Side-chain substitutions in a minibinder against a histidine kinase/HSP90-like ATPase domain-containing protein

Target sequence: MGRYGKKTRLNPPEVIERAIRHFGEGGLGLEMVERTQEMVCFEGGGGHVTITACENDGTDVDLETREWDYQVREFMGRL

Starting minibinder, 92 residues: GEEIEEEIIELVKDAGEELKREYGYSDEEAERWVKENIDLAIRLYKRGDKRLRSAVKSLRKLKKNAPSSAIYRAHLNALINLLERAREEEAQ

In silico complex, binder last:
Amino acid sequence: MGRYGKKTRLNPPEVIERAIRHFGEGGLGLEMVERTQEMVCFEGGGGHVTITACENDGTDVDLETREWDYQVREFMGRL
Amino acid sequence: GEEIEEEIIELVKDAGEELKREYGYSDEEAERWVKENIDLAIRLYKRGDKRLRSAVKSLRKLKKNAPSSAIYRAHLNALINLLERAREEEAQ
């Protein structure tokens, strides 16, 4: 299980919206199995991605994944 | 059936091509990886492994509809990770 962190100037809703575009139906095609204002979970292709965004002088983004490590790193590069 | 096994073989071969494209594998390294992982993938599928079956389901649809897509290649990458993890678990 891979776990990644990054601080960004984007606010939590913007991080979640971008995650949905990257991982969801219009992107990688993973199923969104949970979404809140600060968290989203995707499942598919034999793995998952969980993204949490917490405001803390900017936004602290936590990303946890099984099997999608490369795509998570790609996403992080766009924050 | 045998048709699904042949499809799984082709998916693992496609993953071998991805290893050459993205991980710098030689032809020999990729062929060895493919041979080692075909039997594993078929065993996992027959046992009803949820992760492997989910990966196969997604890859079959993508291969049919968009086999040259970046999305198909991303799912091949996830299959590589899944199979390598499964091999590590069996090596215990």

The site on the target included a loop at G27 to L30, a glycine stretch at G44 to G46, and a segment running from R66 through E67 and W68 into a helix at D69 to Q71. The binder faced it with helices 3 and 4. None of these binders was made or tested, and all structures and binding effects are computed predictions. Each step altered the baseline, meaning the best design up to that point.

Step 1. Once S54T and A55K were made, the binder was predicted to grip the target far more loosely than the baseline did. In helix 3, S54 had hydrogen-bonded to the backbone of target G46, and A55 had rested on target G45. The variant could not be placed reliably. A branched threonine or a long lysine may have crowded this close approach to the glycines, but their effects could not be separated.

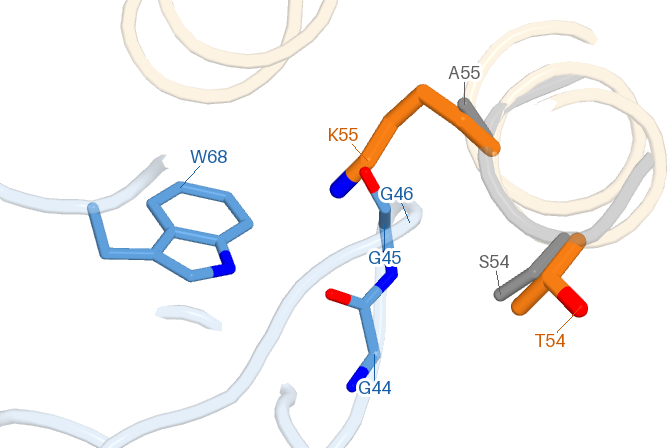
S54T and A55K laid onto the earlier design's pose by target G44, G45, G46 and W68, with old side chains gray, new ones orange and target residues blue. The close-ups each come from a single predicted structure, whose polar contacts are dashed; a bond that most other predictions lack is treated as absent in the text.

Step 2. There was reason to expect that L82D made binding much weaker. L82, in helix 4, had packed against target G46 and E67, whereas the aspartate variant had no dependable binding position. Aspartate offered less nonpolar surface and brought a negative charge toward E67, and either could have been costly.

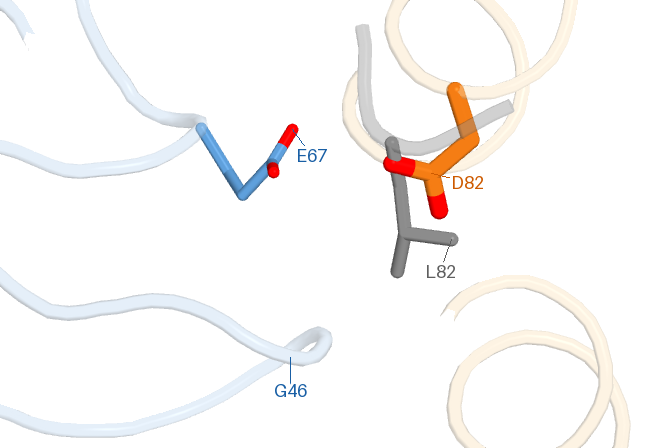
L82D with target G46 and E67.

Step 3. A74N and H75M, within the binding region of helix 4, strongly disfavored binding in the prediction. A74 had only grazed target L28, W68 and Q71, while H75 had hydrogen-bonded to the L28 backbone and packed on W68. The variant's placement was uncertain. Methionine lacks both a ring and a hydrogen-bond donor in its side chain, a plausible cause, although the bulkier asparagine may also have contributed.

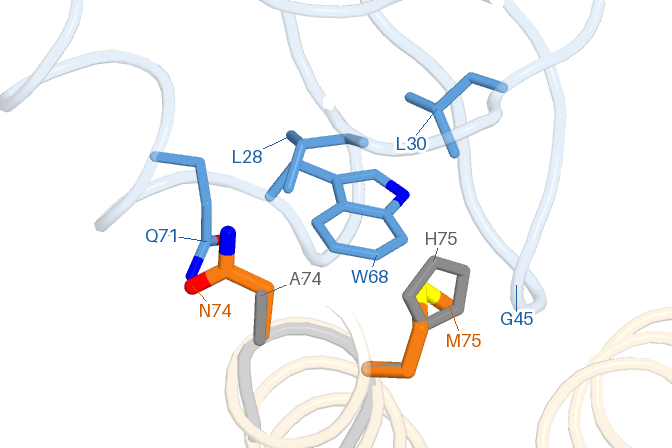
H75M and A74N laid onto the earlier design's pose, with target L28, L30, G45, W68 and Q71.

Step 4. Benchmarked against the baseline, the L82R variant ranked far lower for predicted binding. Arginine might have paired with target E67, but it formed no lasting contact, and the leucine's packing on G46 and E67 was gone. Since both charges had fared badly here, the position probably called for nonpolar packing.

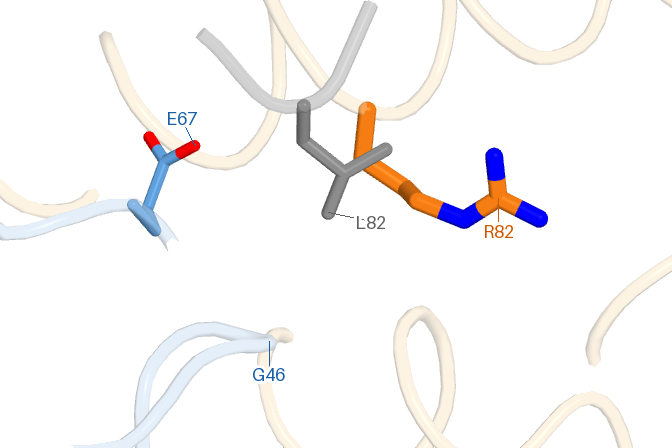
L82R with target G46 and E67.

Step 5. Carrying R51K and E89Q, the binder was severely impaired in modelled binding. R51 in helix 3 had packed on target G46 and lain near the like-charged R66, which E89 in helix 4 had just brushed. No trustworthy arrangement emerged for the variant. Lysine kept the charge but lacked arginine's flat guanidinium group, while glutamine removed a negative charge near R66. Either change could have been responsible.

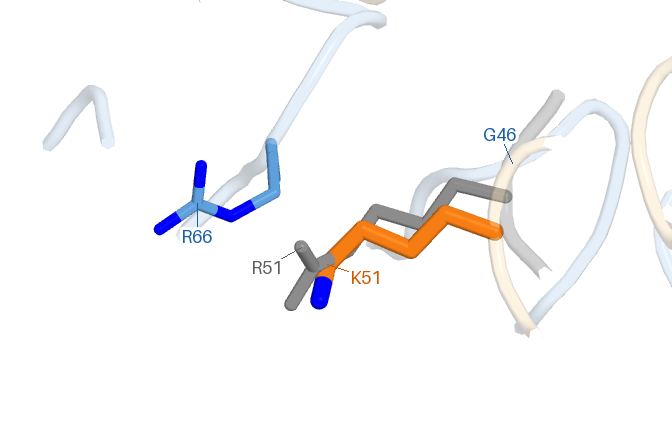
R51K with target G46 and R66.

Step 6. The substitution was N77Q, and the predicted outcome was a gain of affinity. N77 in helix 4 had scarcely reached target Y70 and Q71. Glutamine carries the same amide one methylene farther out, and it formed a hydrogen bond to target Q71, so the extra reach likely explained the gain. This variant became the baseline.

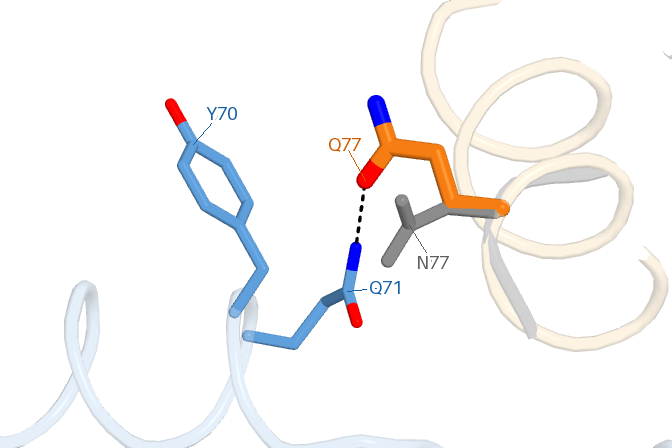
N77Q with target Y70 and Q71.

Step 7. With S58D and H75W in place, the binder was expected to hold the target more tightly than the baseline did. W75 kept the histidine's hydrogen bond to the target L28 backbone and its packing on W68, and also covered L30, G44 and G45. In helix 3, S58 had skimmed target G45, and D58 only skimmed G44 and G45. Binder S54 lost its hydrogen bond to G46. The larger indole ring, which still has an NH donor, seemed the likelier source of the gain, though neither substitution was tried alone. Both were carried forward.

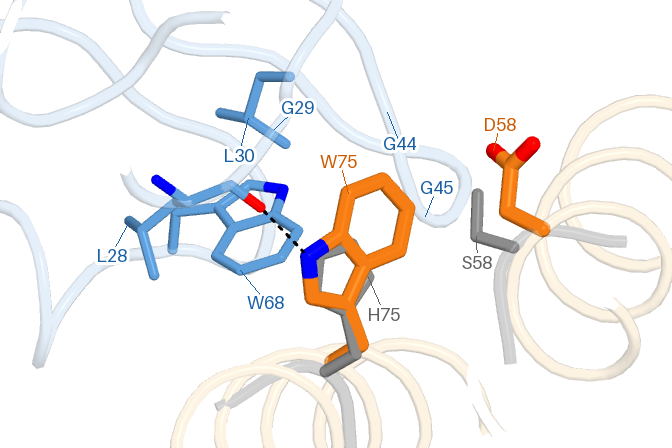
H75W and S58D with target L28, G29, L30, G44, G45 and W68.

Step 8. The prediction gave reason to expect stronger binding from I71V. Binder I71 in helix 4 had packed on target L28 at the start, but by now only grazed G27 and L28, as did the smaller valine. Elsewhere, binder R51 stopped packing on target G46. These changes did not explain the gain. V71 joined the baseline, a design in which D58 hydrogen-bonded to the target G45 backbone and R51 packed on target R66.

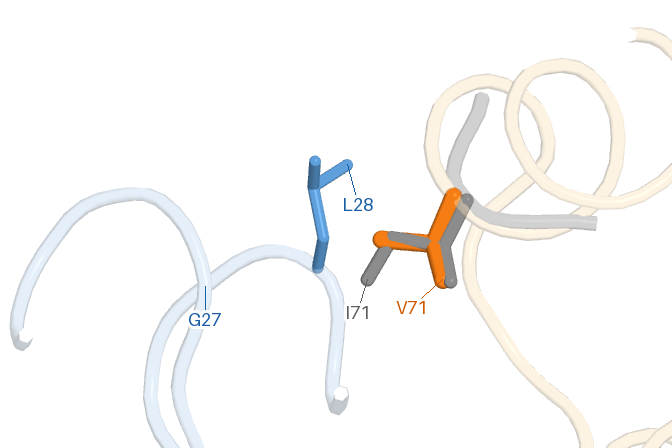
Binder I71V with target G27 and L28.

Step 9. N81S, in the binding region of helix 4, had a roughly neutral influence on predicted binding. Asparagine had packed on target E67 and hydrogen-bonded to its backbone. Serine also packed on E67 and hydrogen-bonded to it, suggesting that either small polar residue could serve. The baseline kept N81.

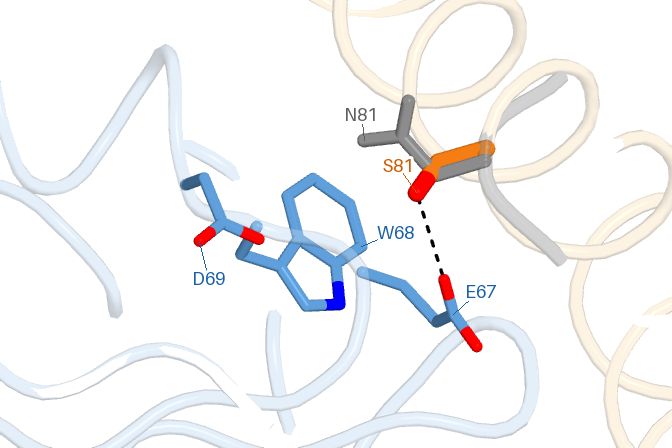
N81S with target E67, W68 and D69.

Step 10. Set against the baseline, the A70L variant ranked much lower for computed binding. Neither alanine nor leucine at this helix 4 position stayed in contact with the target. Binder D58 lost its hydrogen bond to target G45, while R51 regained packing on target G46. The added bulk may have disturbed how the binder's helices sat, but the contacts did not establish that.

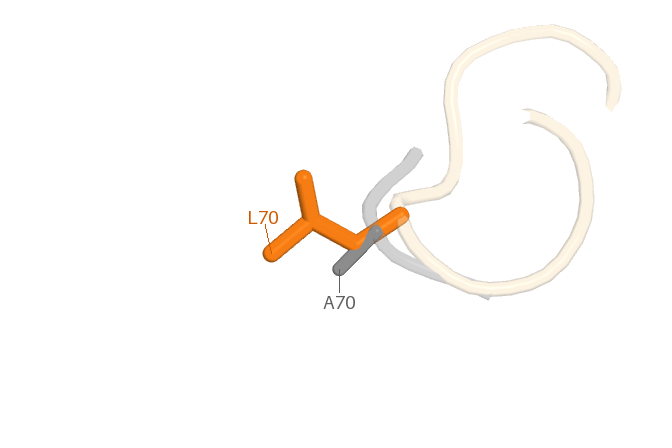
A70L, with no target residue close enough to draw.

Step 11. Carrying A66G, the binder was predicted to be greatly impaired in binding. This binder loop position made no sustained target contact before or after. Nevertheless, binder R51 and R85 stopped packing on target R66, D58 lost its bond to target G45, and R51 returned to target G46. Glycine frees the backbone, so it may have loosened the loop between the two binding helices.

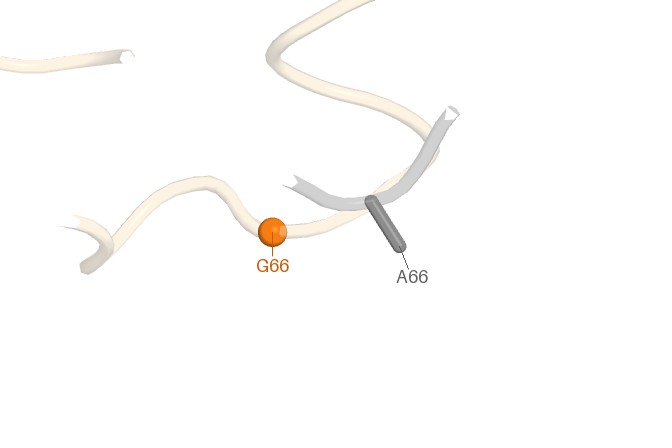
Binder A66G, with no target residue near enough to show.

Step 12. For E22D together with N81S, the predicted outcome was essentially no change in affinity. Binder position 22, in helix 1, stayed clear of the target with either acid. S81 again replaced asparagine as a packing and hydrogen-bonding partner for target E67. As N81S alone had been neutral, E22D apparently mattered little. Neither was kept.

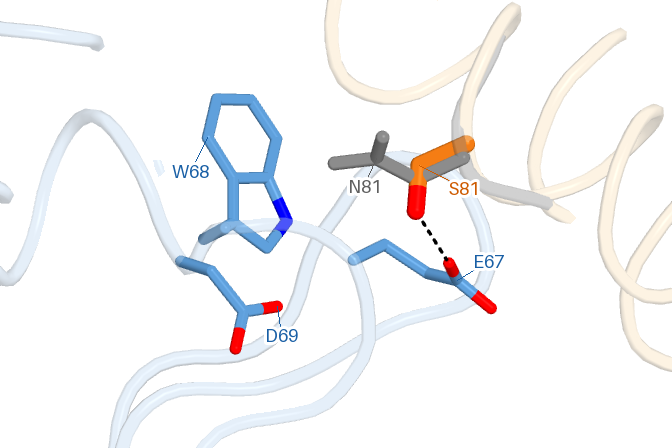
N81S beside target E67, W68 and D69.

Step 13. Once D58E was made, the modelled grip on the target was far looser than the baseline's. Aspartate had hydrogen-bonded to the target G45 backbone, but glutamate found no stable partner. Binder L82 also came off target G46, and R51 moved from target R66 to G46. With the charge unchanged, length was the probable problem: both serine and aspartate had been accommodated here, and both are shorter.

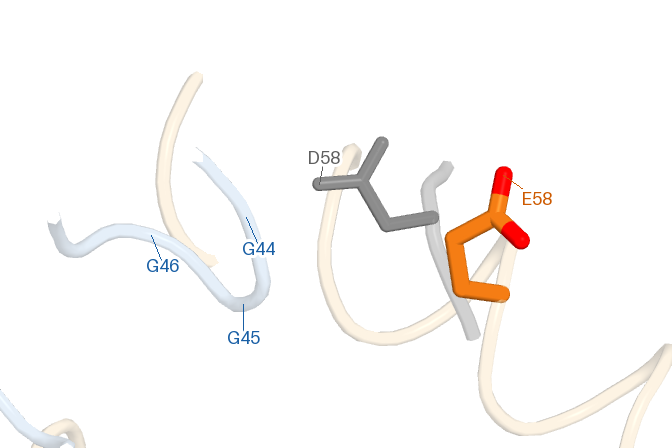
D58E with target G44, G45 and G46.

Step 14. E84D was expected to make binding much weaker. Neither acid at this helix 4 position held a target contact, yet the bond from binder D58 to target G45 disappeared. Aspartate suits helices less well than glutamate and might have unsettled helix 4, though the contacts left the size of the loss unexplained.

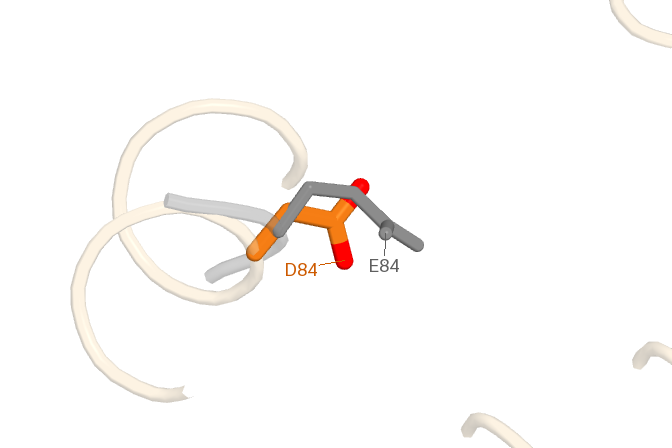
E84D, with no target residue within drawing distance.

Step 15. E6R had about a neutral influence on modelled binding. This position in binder helix 1 did not engage the target as glutamate or as arginine, which presumably explained why even a charge reversal was tolerated. The baseline retained E6.

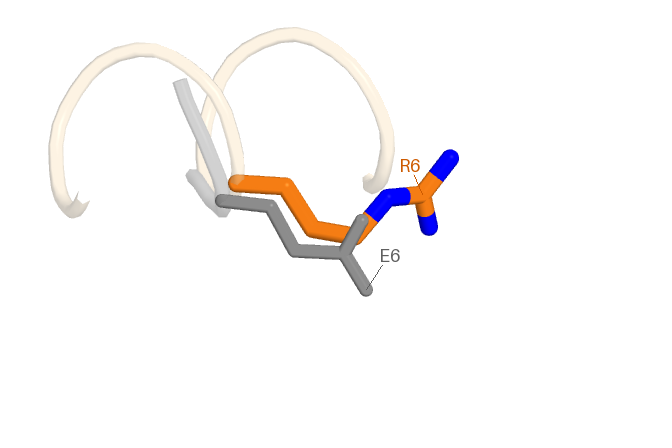
E6R, with no target residue close enough to appear.

Step 16. Compared with the baseline, the R51E variant ranked far lower for predicted binding. R51 had packed on target R66 despite their shared positive charge. Glutamate could in principle have formed a salt bridge there, but it merely brushed target G46, and the binder shifted on the target. Arginine side chains can stack on each other, so shape may have mattered more than charge, consistent with the loss seen for R51K alongside E89Q.

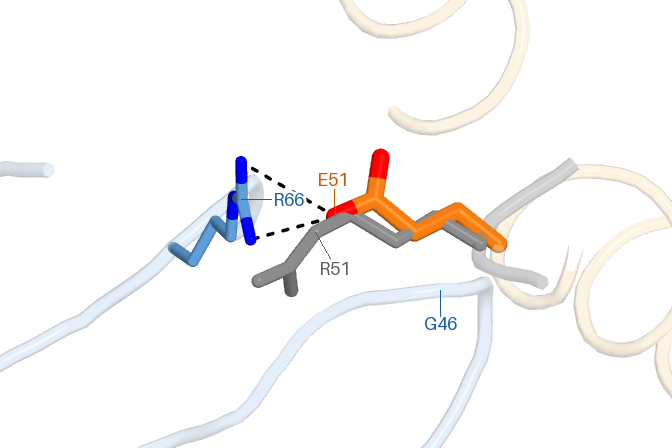
R51E with target G46 and R66.

Step 17. Carrying W75K, the binder was sharply impaired in computed binding. Tryptophan had hydrogen-bonded to the target L28 backbone and packed on L30, G44, G45 and W68. With lysine, the binder could not be positioned with any certainty. Lysine can donate hydrogen bonds, but it is charged and, like the methionine in step 3, has no ring. The position appeared to need a flat surface as well as a donor.

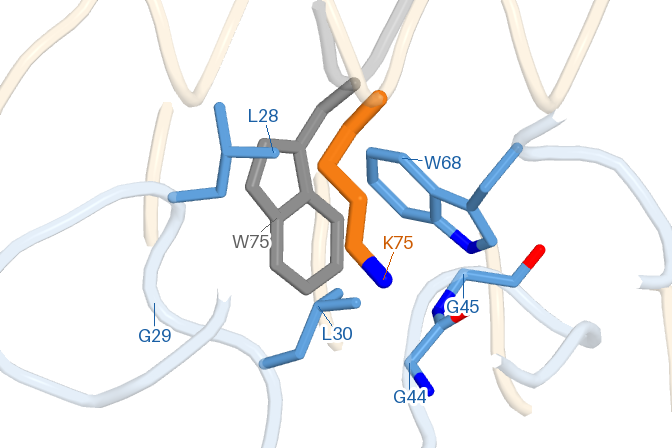
W75K laid onto the earlier design's pose, with target L28, G29, L30, G44, G45 and W68.

Step 18. The substitution was A55Y, and the predicted outcome was a large loss of affinity. Tyrosine kept alanine's packing on target G45 and added a hydrogen bond to that residue's backbone. However, binder L82 lost its packing on target G46 and E67, and R51 no longer packed on target R66. The large ring probably wedged the surfaces apart, and similar crowding could have affected the lysine in step 1.

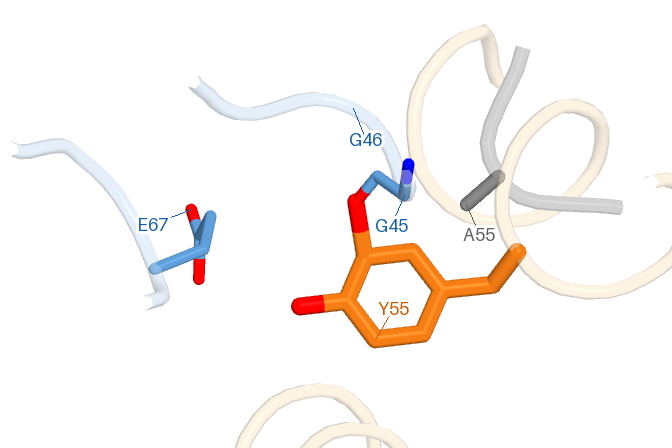
A55Y with target G45, G46 and E67.

The best design overall was the baseline from step 8, carrying S58D, I71V, H75W and N77Q. Its predicted binding was far better than that of the starting design, and its interface was modelled with confidence.

Final sequence: GEEIEEEIIELVKDAGEELKREYGYSDEEAERWVKENIDLAIRLYKRGDKRLRSAVKDLRKLKKNAPSSAVYRAWLQALINLLERAREEEAQ

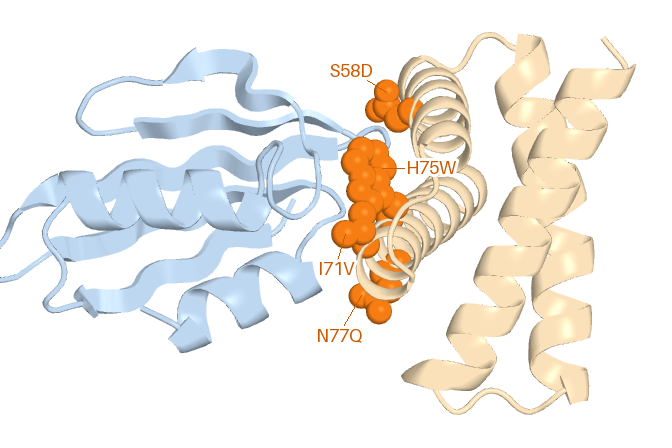
The whole final complex, with the target pale blue, the binder pale orange and the side chains that differ from the start as orange spheres.

Against this target, the predictions favored a broad aromatic ring with a hydrogen-bond donor at binder position 75, where tryptophan spanned target L30, G44, G45 and W68 and bonded to the L28 backbone. At the target's glycines they favored small alanine at binder 55, short aspartate at 58 and nonpolar leucine at 82. Glutamine at binder 77 reached target Q71, asparagine or serine at 81 served target E67, and arginine at 51 lay against target R66. Valine was preferred to isoleucine at binder 71, for no evident reason. Binder A74 and A78 supplied close packing and R85 a salt bridge to target E67, although none of the three was varied alone.

The predictions disfavored bulk at binder 55, extra length at 58, either charge at 82, glutamate at 51 and ringless side chains at 75. They also favored leaving binder A66, A70 and E84 as they were, since substitutions there were costly even without direct contact with the target.